# An antibody Fv against a DUF951 protein, replacement by replacement

The surface in question belongs to a small DUF951 domain-containing protein from Bacillota. It combines two cysteine-bearing loops with neighbouring strands that display both polar and hydrophobic side chains.

Target sequence: MTSYQLDDIVQLKKPHACGANAWRIIRMGMDIRIKCQSCGHSVLIPRSRFERLLRKVLVPSGSQDGAGE

Starting Fv: VH: EVQLVESGGGLVQPGGSLRLSCVASGLTLDDPGVSWVRQAPGKGLEWVSAIWGDDDEIYYSDSVKGRFTISRDSSMNTLYLQMDSLRVEDTAVYFCARMGYDYTGGGYYNRNGYEYWGQGTLVTVSS VL: QSVVTQPPSVSAAPGQKVTISCSGGSFNIGVMIVSWYQQLPGTAPKLLIYDNKKRPSGIPDRFSGSKSGTSATLDITGLQTGDEADYYCGTKDIRTDSWVFGGGTKLTVL

Co-folded model of the target and the binder:
């Protein structure tokens, strides 16, 4: 199972209706809120559904702060 | 009729400050995303800053981070750019731009492209 | 340099076709949406293509866009002298969390 955390940018098994496939995790709890990185629309989905849809982490949290040096 | 009108440009010395305004009519600046985009003389378009997404998150290009502040007054339908610690390389025409939308059913959707543009305001930073 | 690159110029005769490329990577064009802009001399940019291939109302179908892999293209057919302008692609880069324009392509109609 791919591990994931707040502020990760992830790819899901199918793209958003707008055609993009990059989502930032902006809230974690019993449900997961994800924000489409192209159109900015966010959706709230149950954690179990998110985990079934998750393909991979594209950009781990922290790498955008220069951590990947 | 849709209009975006920028103002507040002018001549300023390096290290100085300016505040740009963009007043919208015929559309709201709340969604789907609003930006400042600049163009130095004879150069290409450079994105500067945005308020974007359902959560109104604020974004800055690395070239202006820490020096510029974007804000919006929804009651006045106005976008602002406070520019501090100005440098010669900030000299450009500054455009206000807003993403387009499709309205279907009970909502509207971002077109993922800047459809509305003002005519720009010139900022000249010269010593 | 922009993380998304375009040829600096293209040219063709009236009535002909040109293709303008927009080359990026896996953290922008590969996973995101591309839009295209026309900037006529002395004017603000104008949206030509959104959502990779869709046209706003008023844009003729001789302008078309496509995306494949980490690249996008703008095709302009039936060239007219009024098409002489600078053309930019735009997208978002998820690594830098920033909108980005290509460097622009000057179209000359000879």
């Amino acid at each position: 199972m791919t591990s994931y955390q707040l502020d990760d940018i992830v790819q899901l098994k199918k793209p958003h209706a707008c055609g993009a496939n990059a989502w930032r995790i902006i809230r974690m709890g019993m449900d997961i809120r994800i924000k489409c990185q192209s159109c900015g629309h966010s959706v709230l989905i149950p954690r179990s559904r998110f985990e079934r849809l998750l393909r991979k982490v594209l950009v781990p949290s922290g790498s955008q702060d220069g951590a990947g040096e | 009729e849709v209009q975006l009108v920028e103002s507040g440009g002018g001549l300023v010395q390096p290290g100085g400050s300016l505040r740009l305004s963009c007043v919208a009519s015929g559309l709201t600046l709340d969604d789907p995303g609003v930006s400042w985009v600049r163009q130095a003389p004879g150069k290409g378009l450079e994105w500067v800053s945005a308020i974007w997404g359902d959560d109104d998150e604020i974004y800055y290009s690395d070239s202006v981070k820490g020096r510029f502040t974007i804000s919006r007054d929804s009651s006045m339908n106005t976008l602002y750019l406070q520019m501090d610690s100005l440098r010669v390389e900030d000299t450009a025409v500054y455009f206000c731009a807003r993403m387009g939308y499709d309205y279907t059913g009970g909502g509207y959707y971002n077109r993922n492209g800047y459809e509305y543009w003002g005519q720009g305001t010139l900022v000249t930073v010269s010593s | 340099q922009s993380v998304v690159t375009q040829p600096p110029s293209v040219s063709a005769a009236p009535g002909q076709k040109v293709t303008i490329s927009c080359s990026g990577g896996s953290f922008n064009i590969g996973v995101m949406i591309v839009s295209w802009y026309q900037q006529l001399p002395g004017t603000a940019p104008k949206l030509l293509i959104y959502d990779n291939k869709k046209r706003p109302s008023g844009i003729p179908d001789r302008f078309s866009g496509s995306k494949s892999g980490t690249s996008a293209t703008l095709d302009i057919t039936g060239l007219q002298t009024g098409d002489e302008a600078d053309y930019y692609c735009g997208t978002k880069d998820i690594r830098t969390d920033s909108w980005v324009f290509g460097g622009g392509t000057k179209l000359t109609v000879l």

All structures and binding effects described here are model predictions, not experimental findings. Numbering runs sequentially along each chain. Antibody residues are marked VH or VL, and unmarked residues belong to the target.

## Step 1: VH W52E

The model's verdict on VH W52E is impaired binding. The replacement trades a large aromatic ring in CDR-H2 for a negative charge. Neither design is placed reliably on the target, so contacts cannot explain the result. The starting design remains the current lead.

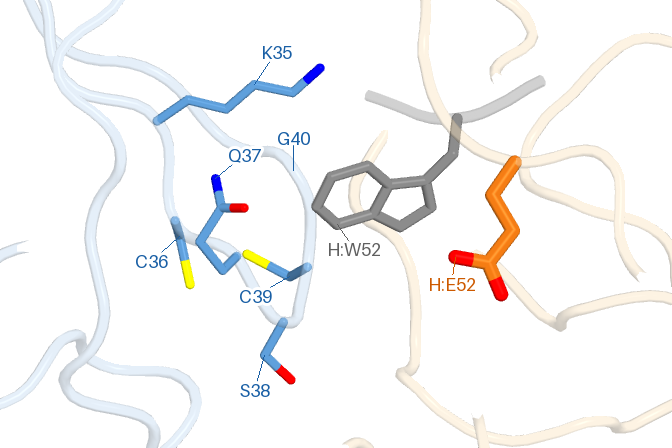
VH W52E beside target Lys35 to Gly40, with the old side chain gray, the new one orange and target residues blue. In every panel, a dashed line is a polar contact in that particular model; only those that persist from model to model count as bonds in the text.

## Step 2: VL V31Q/I33V/I94D

In this variant, the predicted interaction is weakened. Two hydrophobic side chains become polar and a third shrinks, which may remove useful nonpolar surface, but the binding geometry remains uncertain. The replacements are dropped.

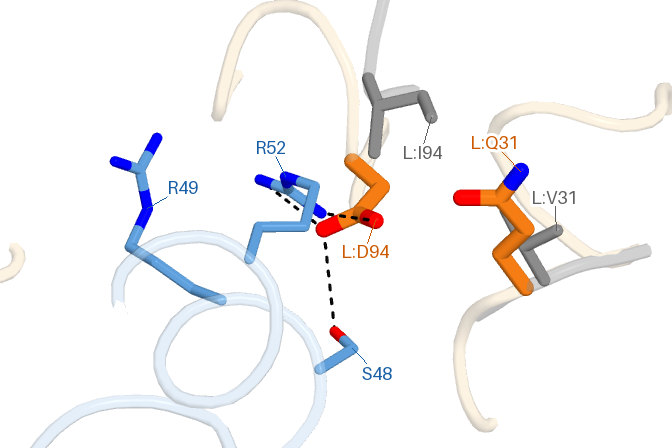
VL I94D and V31Q with target Ser48, Arg49 and Arg52, the old binder laid onto the new pose.

## Step 3: VL K92R

Grafting VL K92R onto the current lead improves its predicted grip. The Fv now has a well-defined pose, in which VL Arg92 of CDR-L3 hydrogen-bonds to both the backbone and side chain of Gln37. Arginine spreads its hydrogen-bond donors more widely than lysine, which plausibly allows this pairing. The variant becomes the current lead.

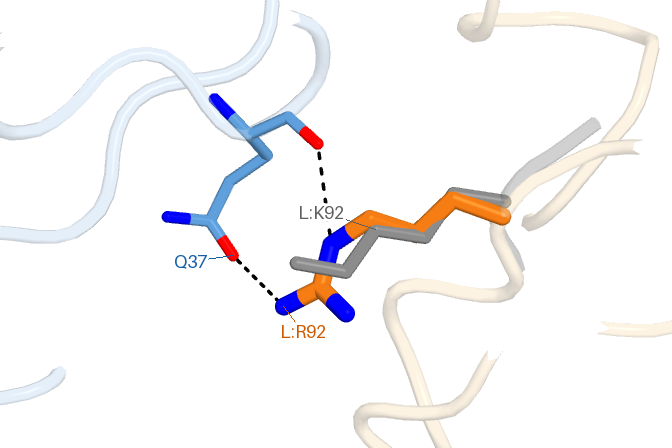
VL K92R beside target Gln37.

## Step 4: VH D54F/N112R with VL R95D

The model predicts severely impaired binding. In the lead, VH Asp54 lies against His41 and hydrogen-bonds to Ser42 and the Gly40 backbone. VH Asn112 rests on Cys39, while VL Arg95 only grazes Gln64. The variant has no dependable pose and is discarded. Phenylalanine may suit that polar strand poorly, although any of the replacements could contribute.

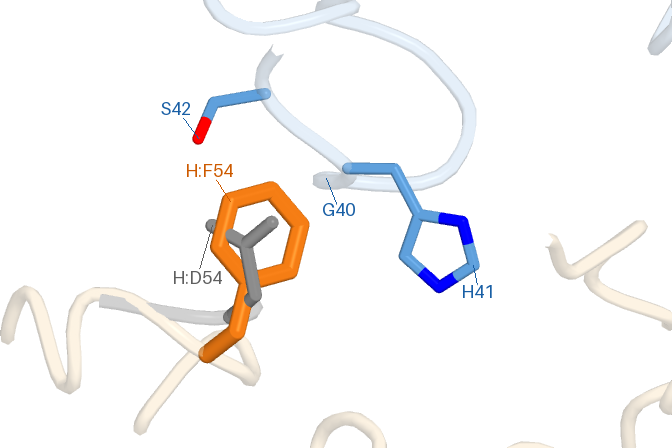
VH D54F laid onto the earlier pose, beside target Gly40, His41 and Ser42.

## Step 5: VH D102S with VL I33A/R95K

Here the modelled interaction is strengthened. VH position 102 has no lasting target contact before or after. VL Ala33 gives up the isoleucine's contact with Gly19 and Ala20, and VL Lys95 brushes Val59 and Ser63 as well as Gln64. These contacts do not explain the gain. All three replacements are carried forward.

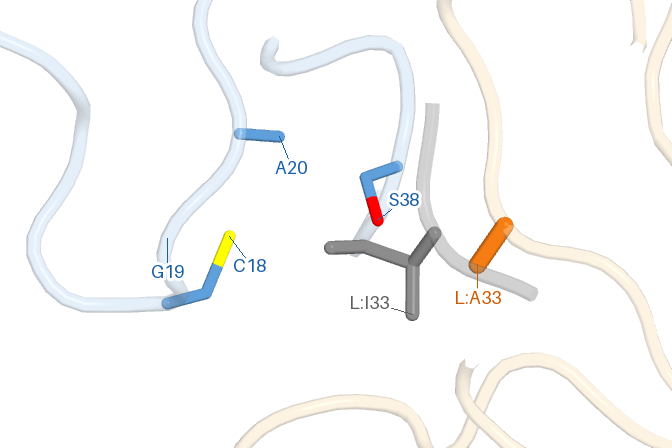
VL I33A near target Cys18, Gly19, Ala20 and Ser38.

## Step 6: VH D55T/Y109A with VL F27L

Adding these replacements loosens the lead's predicted grip. VH Thr55 loses the aspartate's salt bridge to Lys35. VH Tyr109 covers His16, Cys18 and Cys39, whereas alanine reaches only Cys39, and VL position 27 switches from Val59 to Leu58.

The Fv shifts, and VH Trp52 separates from Lys35 and Cys39. VH Asp54 picks up a salt bridge to Lys35, apparently without making up for the losses. The lead is unchanged.

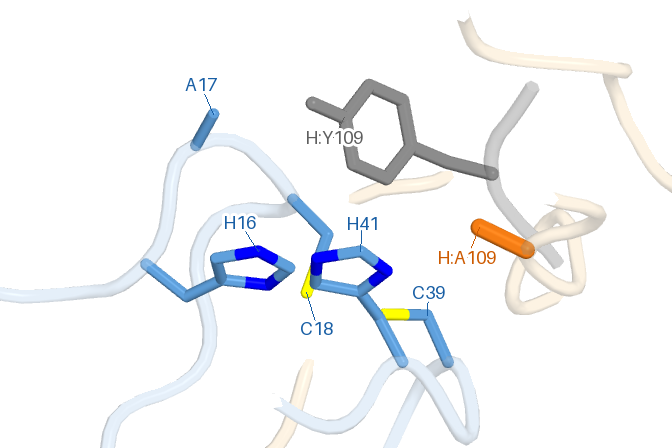
VH Y109A with target His16, Ala17, Cys18, Cys39 and His41.

## Step 7: VH G53D/D55Y/Y108N

The computed result is greatly impaired binding. VH Asp53, like the glycine before it, only skims the target, and VH Asn108 loses a faint contact with His41. VH Tyr55 cannot keep the Lys35 salt bridge. Again the pose moves, VH Asp54 takes over that bridge, and VH Trp52 loses Lys35. The parallel with step 6 suggests that VH Asp55 helps position CDR-H2, though neither step isolates it. Nothing is kept.

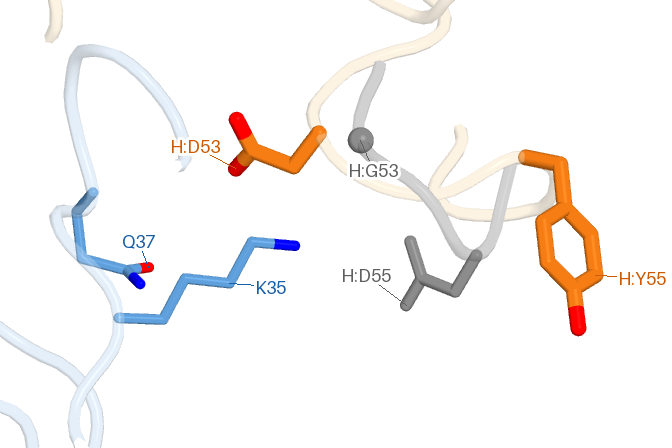
VH G53D and D55Y near target Lys35 and Gln37, the old binder laid onto the new pose.

## Step 8: VH G53D/D54S/Y59E

In this variant, the predicted interaction is much weaker, and no reliable pose emerges. The replacements alter VH Gly53 beside Lys35 and Gly40, VH Asp54 along Gly40 to Ser42, and VH Tyr59, which hydrogen-bonds to Lys35. Extra acidic residues near a lysine evidently do not suffice; loop shape probably matters too. The current lead stands.

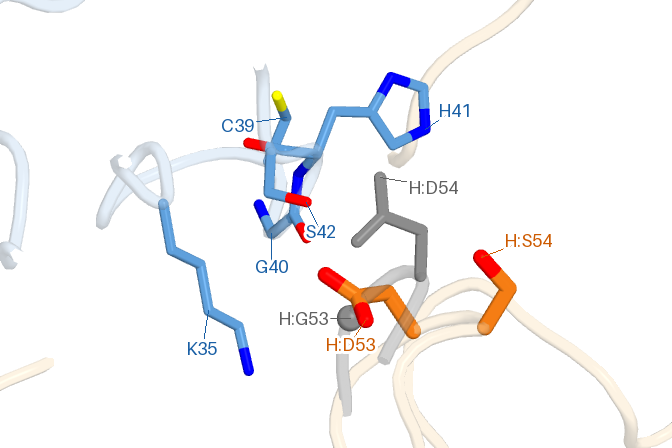
VH D54S and G53D laid onto the earlier pose, near target Lys35 and Cys39 to Ser42.

## Step 9: VH W52D/D54S with VL D97Q

Grafting this set onto the lead sharply loosens its modelled grip. VH Trp52 spans Lys35 and Gln37 to Gly40, while the small aspartate merely grazes Lys35. VH Ser54 loses the strand contacts. In the shifted pose, VL Gln97 reaches Gln64 and Gly66 instead of lying near Arg24 and Gln37. Loss of the CDR-H2 contacts is a likely cause, and the set is rejected.

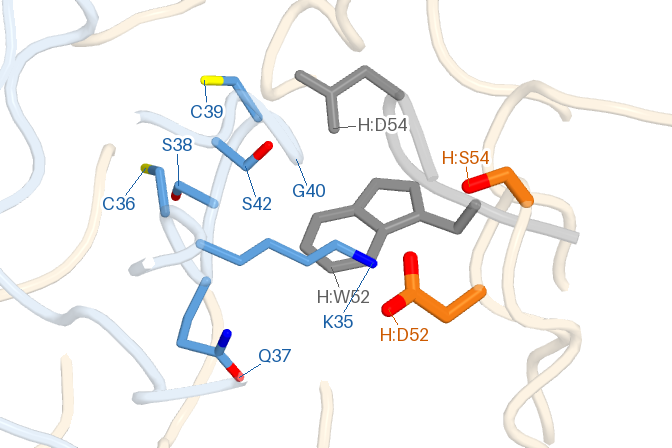
VH W52D and D54S with target Lys35 to Gly40 and Ser42.

## Step 10: VH N112A with VL M32T

The model reports improved binding for this pair. VH Ala112 exchanges a hydrogen bond to Ser38 for close packing against Ser38 and Cys39. VL Thr32 touches Gln37 and Ser38 more lightly than methionine does.

As the Fv resettles, VH Met99 meets Cys39, and VL Val31 gains contact with Ala22 and a backbone hydrogen bond to Asn21. VH Tyr109 leaves His16 and Cys18. The smaller side chains may together allow a better fit, and both join the lead.

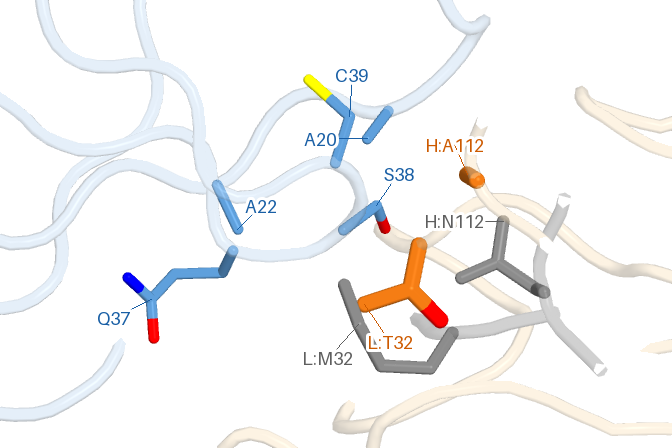
VL M32T and VH N112A near target Ala20, Ala22 and Gln37 to Cys39.

## Step 11: VL F27T/V31Y/I94Y

With these replacements, the computed interaction is drastically weakened. In the lead, VL Phe27 rests on Val59, VL Val31 on Ala22 and Leu58, and VL Ile94 among Ile9, Ala22, Gln37, Leu58 and Val59. The variant cannot be placed with confidence and is dropped. Tyrosines may overcrowd this largely hydrophobic patch, while threonine would cover less of it.

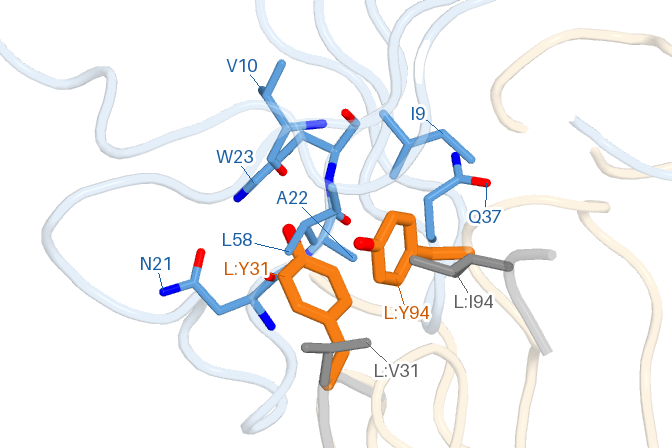
VL V31Y and I94Y laid onto the earlier pose, near target Ile9, Asn21, Ala22, Gln37 and Leu58.

## Step 12: VL D51G

Introducing VL D51G leaves the predicted grip about the same. VL Asp51 in CDR-L2 sits against Cys18, which glycine scarcely reaches. Nearby, VL Ala33 moves from Cys18 to Gly19. The aspartate's contact seems dispensable, but the replacement offers no clear gain and is not adopted.

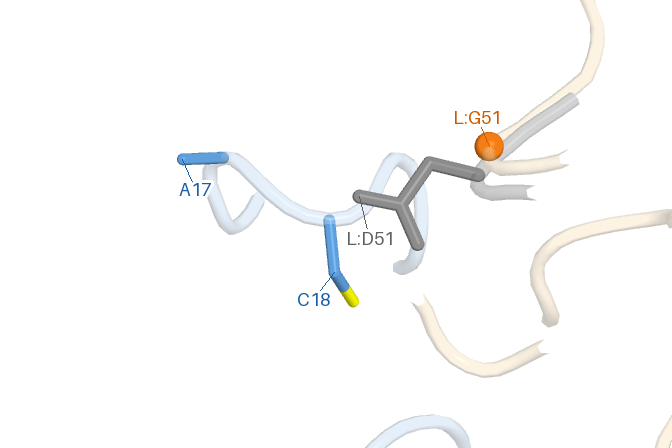
VL D51G beside target Ala17 and Cys18.

## Step 13: VH T28S/D31G/Y114F

The prediction for this trio is improved binding. None of these positions holds a steady target contact, before or after. Elsewhere, VH Asp54 trades a hydrogen bond with Ser42 for one with His41. An indirect effect on loop conformation is possible, but the contacts give no clear explanation. All three enter the current lead.

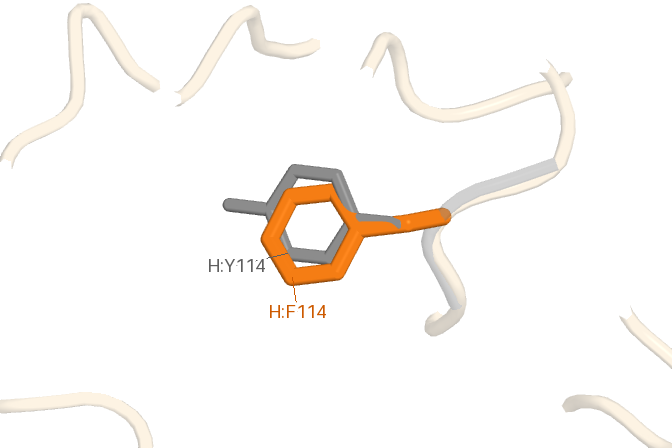
VH Y114F, with no target residue close enough to be drawn.

## Step 14: VL D51G on the updated lead

In this background, the modelled interaction is again essentially preserved. Glycine only brushes Cys18 and Gly19. VL Ala33 loses Cys18 and VH Met99 loses Cys39, while VH Glu57 gains a possibly compensating salt bridge to Lys35. The lead keeps its aspartate.

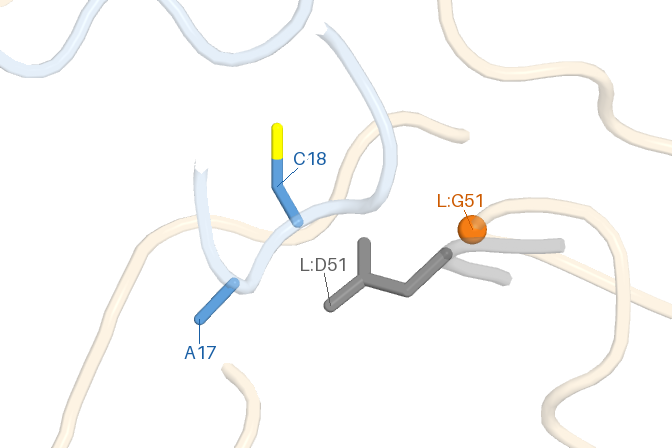
VL D51G in the updated lead, beside target Ala17 and Cys18.

## Step 15: VL D51T

Placing VL D51T in the lead greatly loosens its predicted grip. Threonine still contacts Cys18. VL Ala33 loses that residue, but it also does so with the tolerated glycine, so contacts do not explain the drop. Threonine's branching close to the backbone may strain the loop. The replacement is rejected.

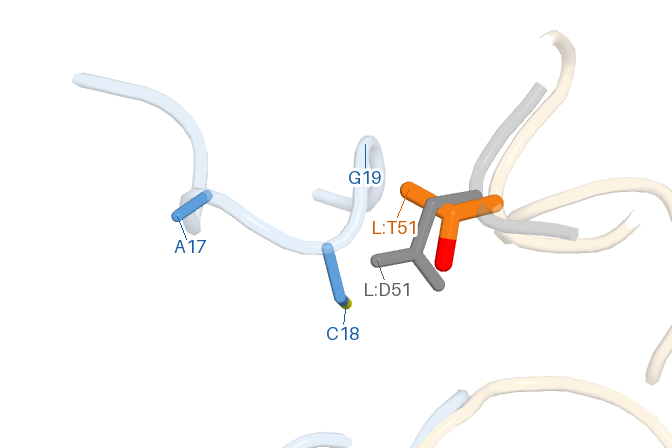
VL D51T beside target Ala17, Cys18 and Gly19.

## The resulting design

The best design comes from step 13 and carries VH T28S/D31G/D102S/N112A/Y114F with VL M32T/I33A/K92R/R95K. It has a confidently modelled interface and is predicted to bind far better than the starting Fv.

Final Fv: VH: EVQLVESGGGLVQPGGSLRLSCVASGLSLDGPGVSWVRQAPGKGLEWVSAIWGDDDEIYYSDSVKGRFTISRDSSMNTLYLQMDSLRVEDTAVYFCARMGYSYTGGGYYNRAGFEYWGQGTLVTVSS VL: QSVVTQPPSVSAAPGQKVTISCSGGSFNIGVTAVSWYQQLPGTAPKLLIYDNKKRPSGIPDRFSGSKSGTSATLDITGLQTGDEADYYCGTRDIKTDSWVFGGGTKLTVL

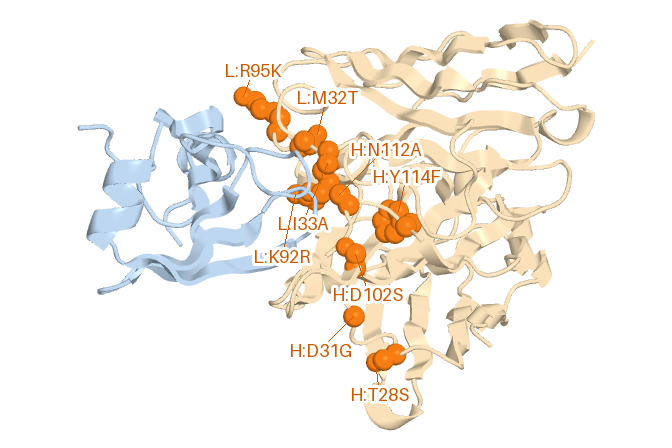
The final complex, with the target pale blue, the binder pale orange and side chains that differ from the start as orange spheres.

## What this target wants from a binder

The predictions favor a binder that surrounds Lys35 to Ser42. CDR-H2 supplies a broad aromatic face at VH Trp52, hydrogen bonds at VH Asp54, and partners for Lys35 at VH Asp55 and VH Tyr59. VL Arg92, bonded to Gln37, is the only gain traced to a single replacement.

Beside this polar core, the models favor hydrophobic VL Phe27, VL Val31 and VL Ile94 over the patch formed by Ile9, Ala22, Leu58 and Val59, with VL Asp97 pairing with Arg24. Small residues at VH 112 and VL 32, tested together, suit the Ser38 loop.

The predictions argue against an acid at VH 52, threonine at VL 51, and combinations that remove VH Asp54 or VH Asp55 or put polar or bulky side chains at VL 31 and VL 94.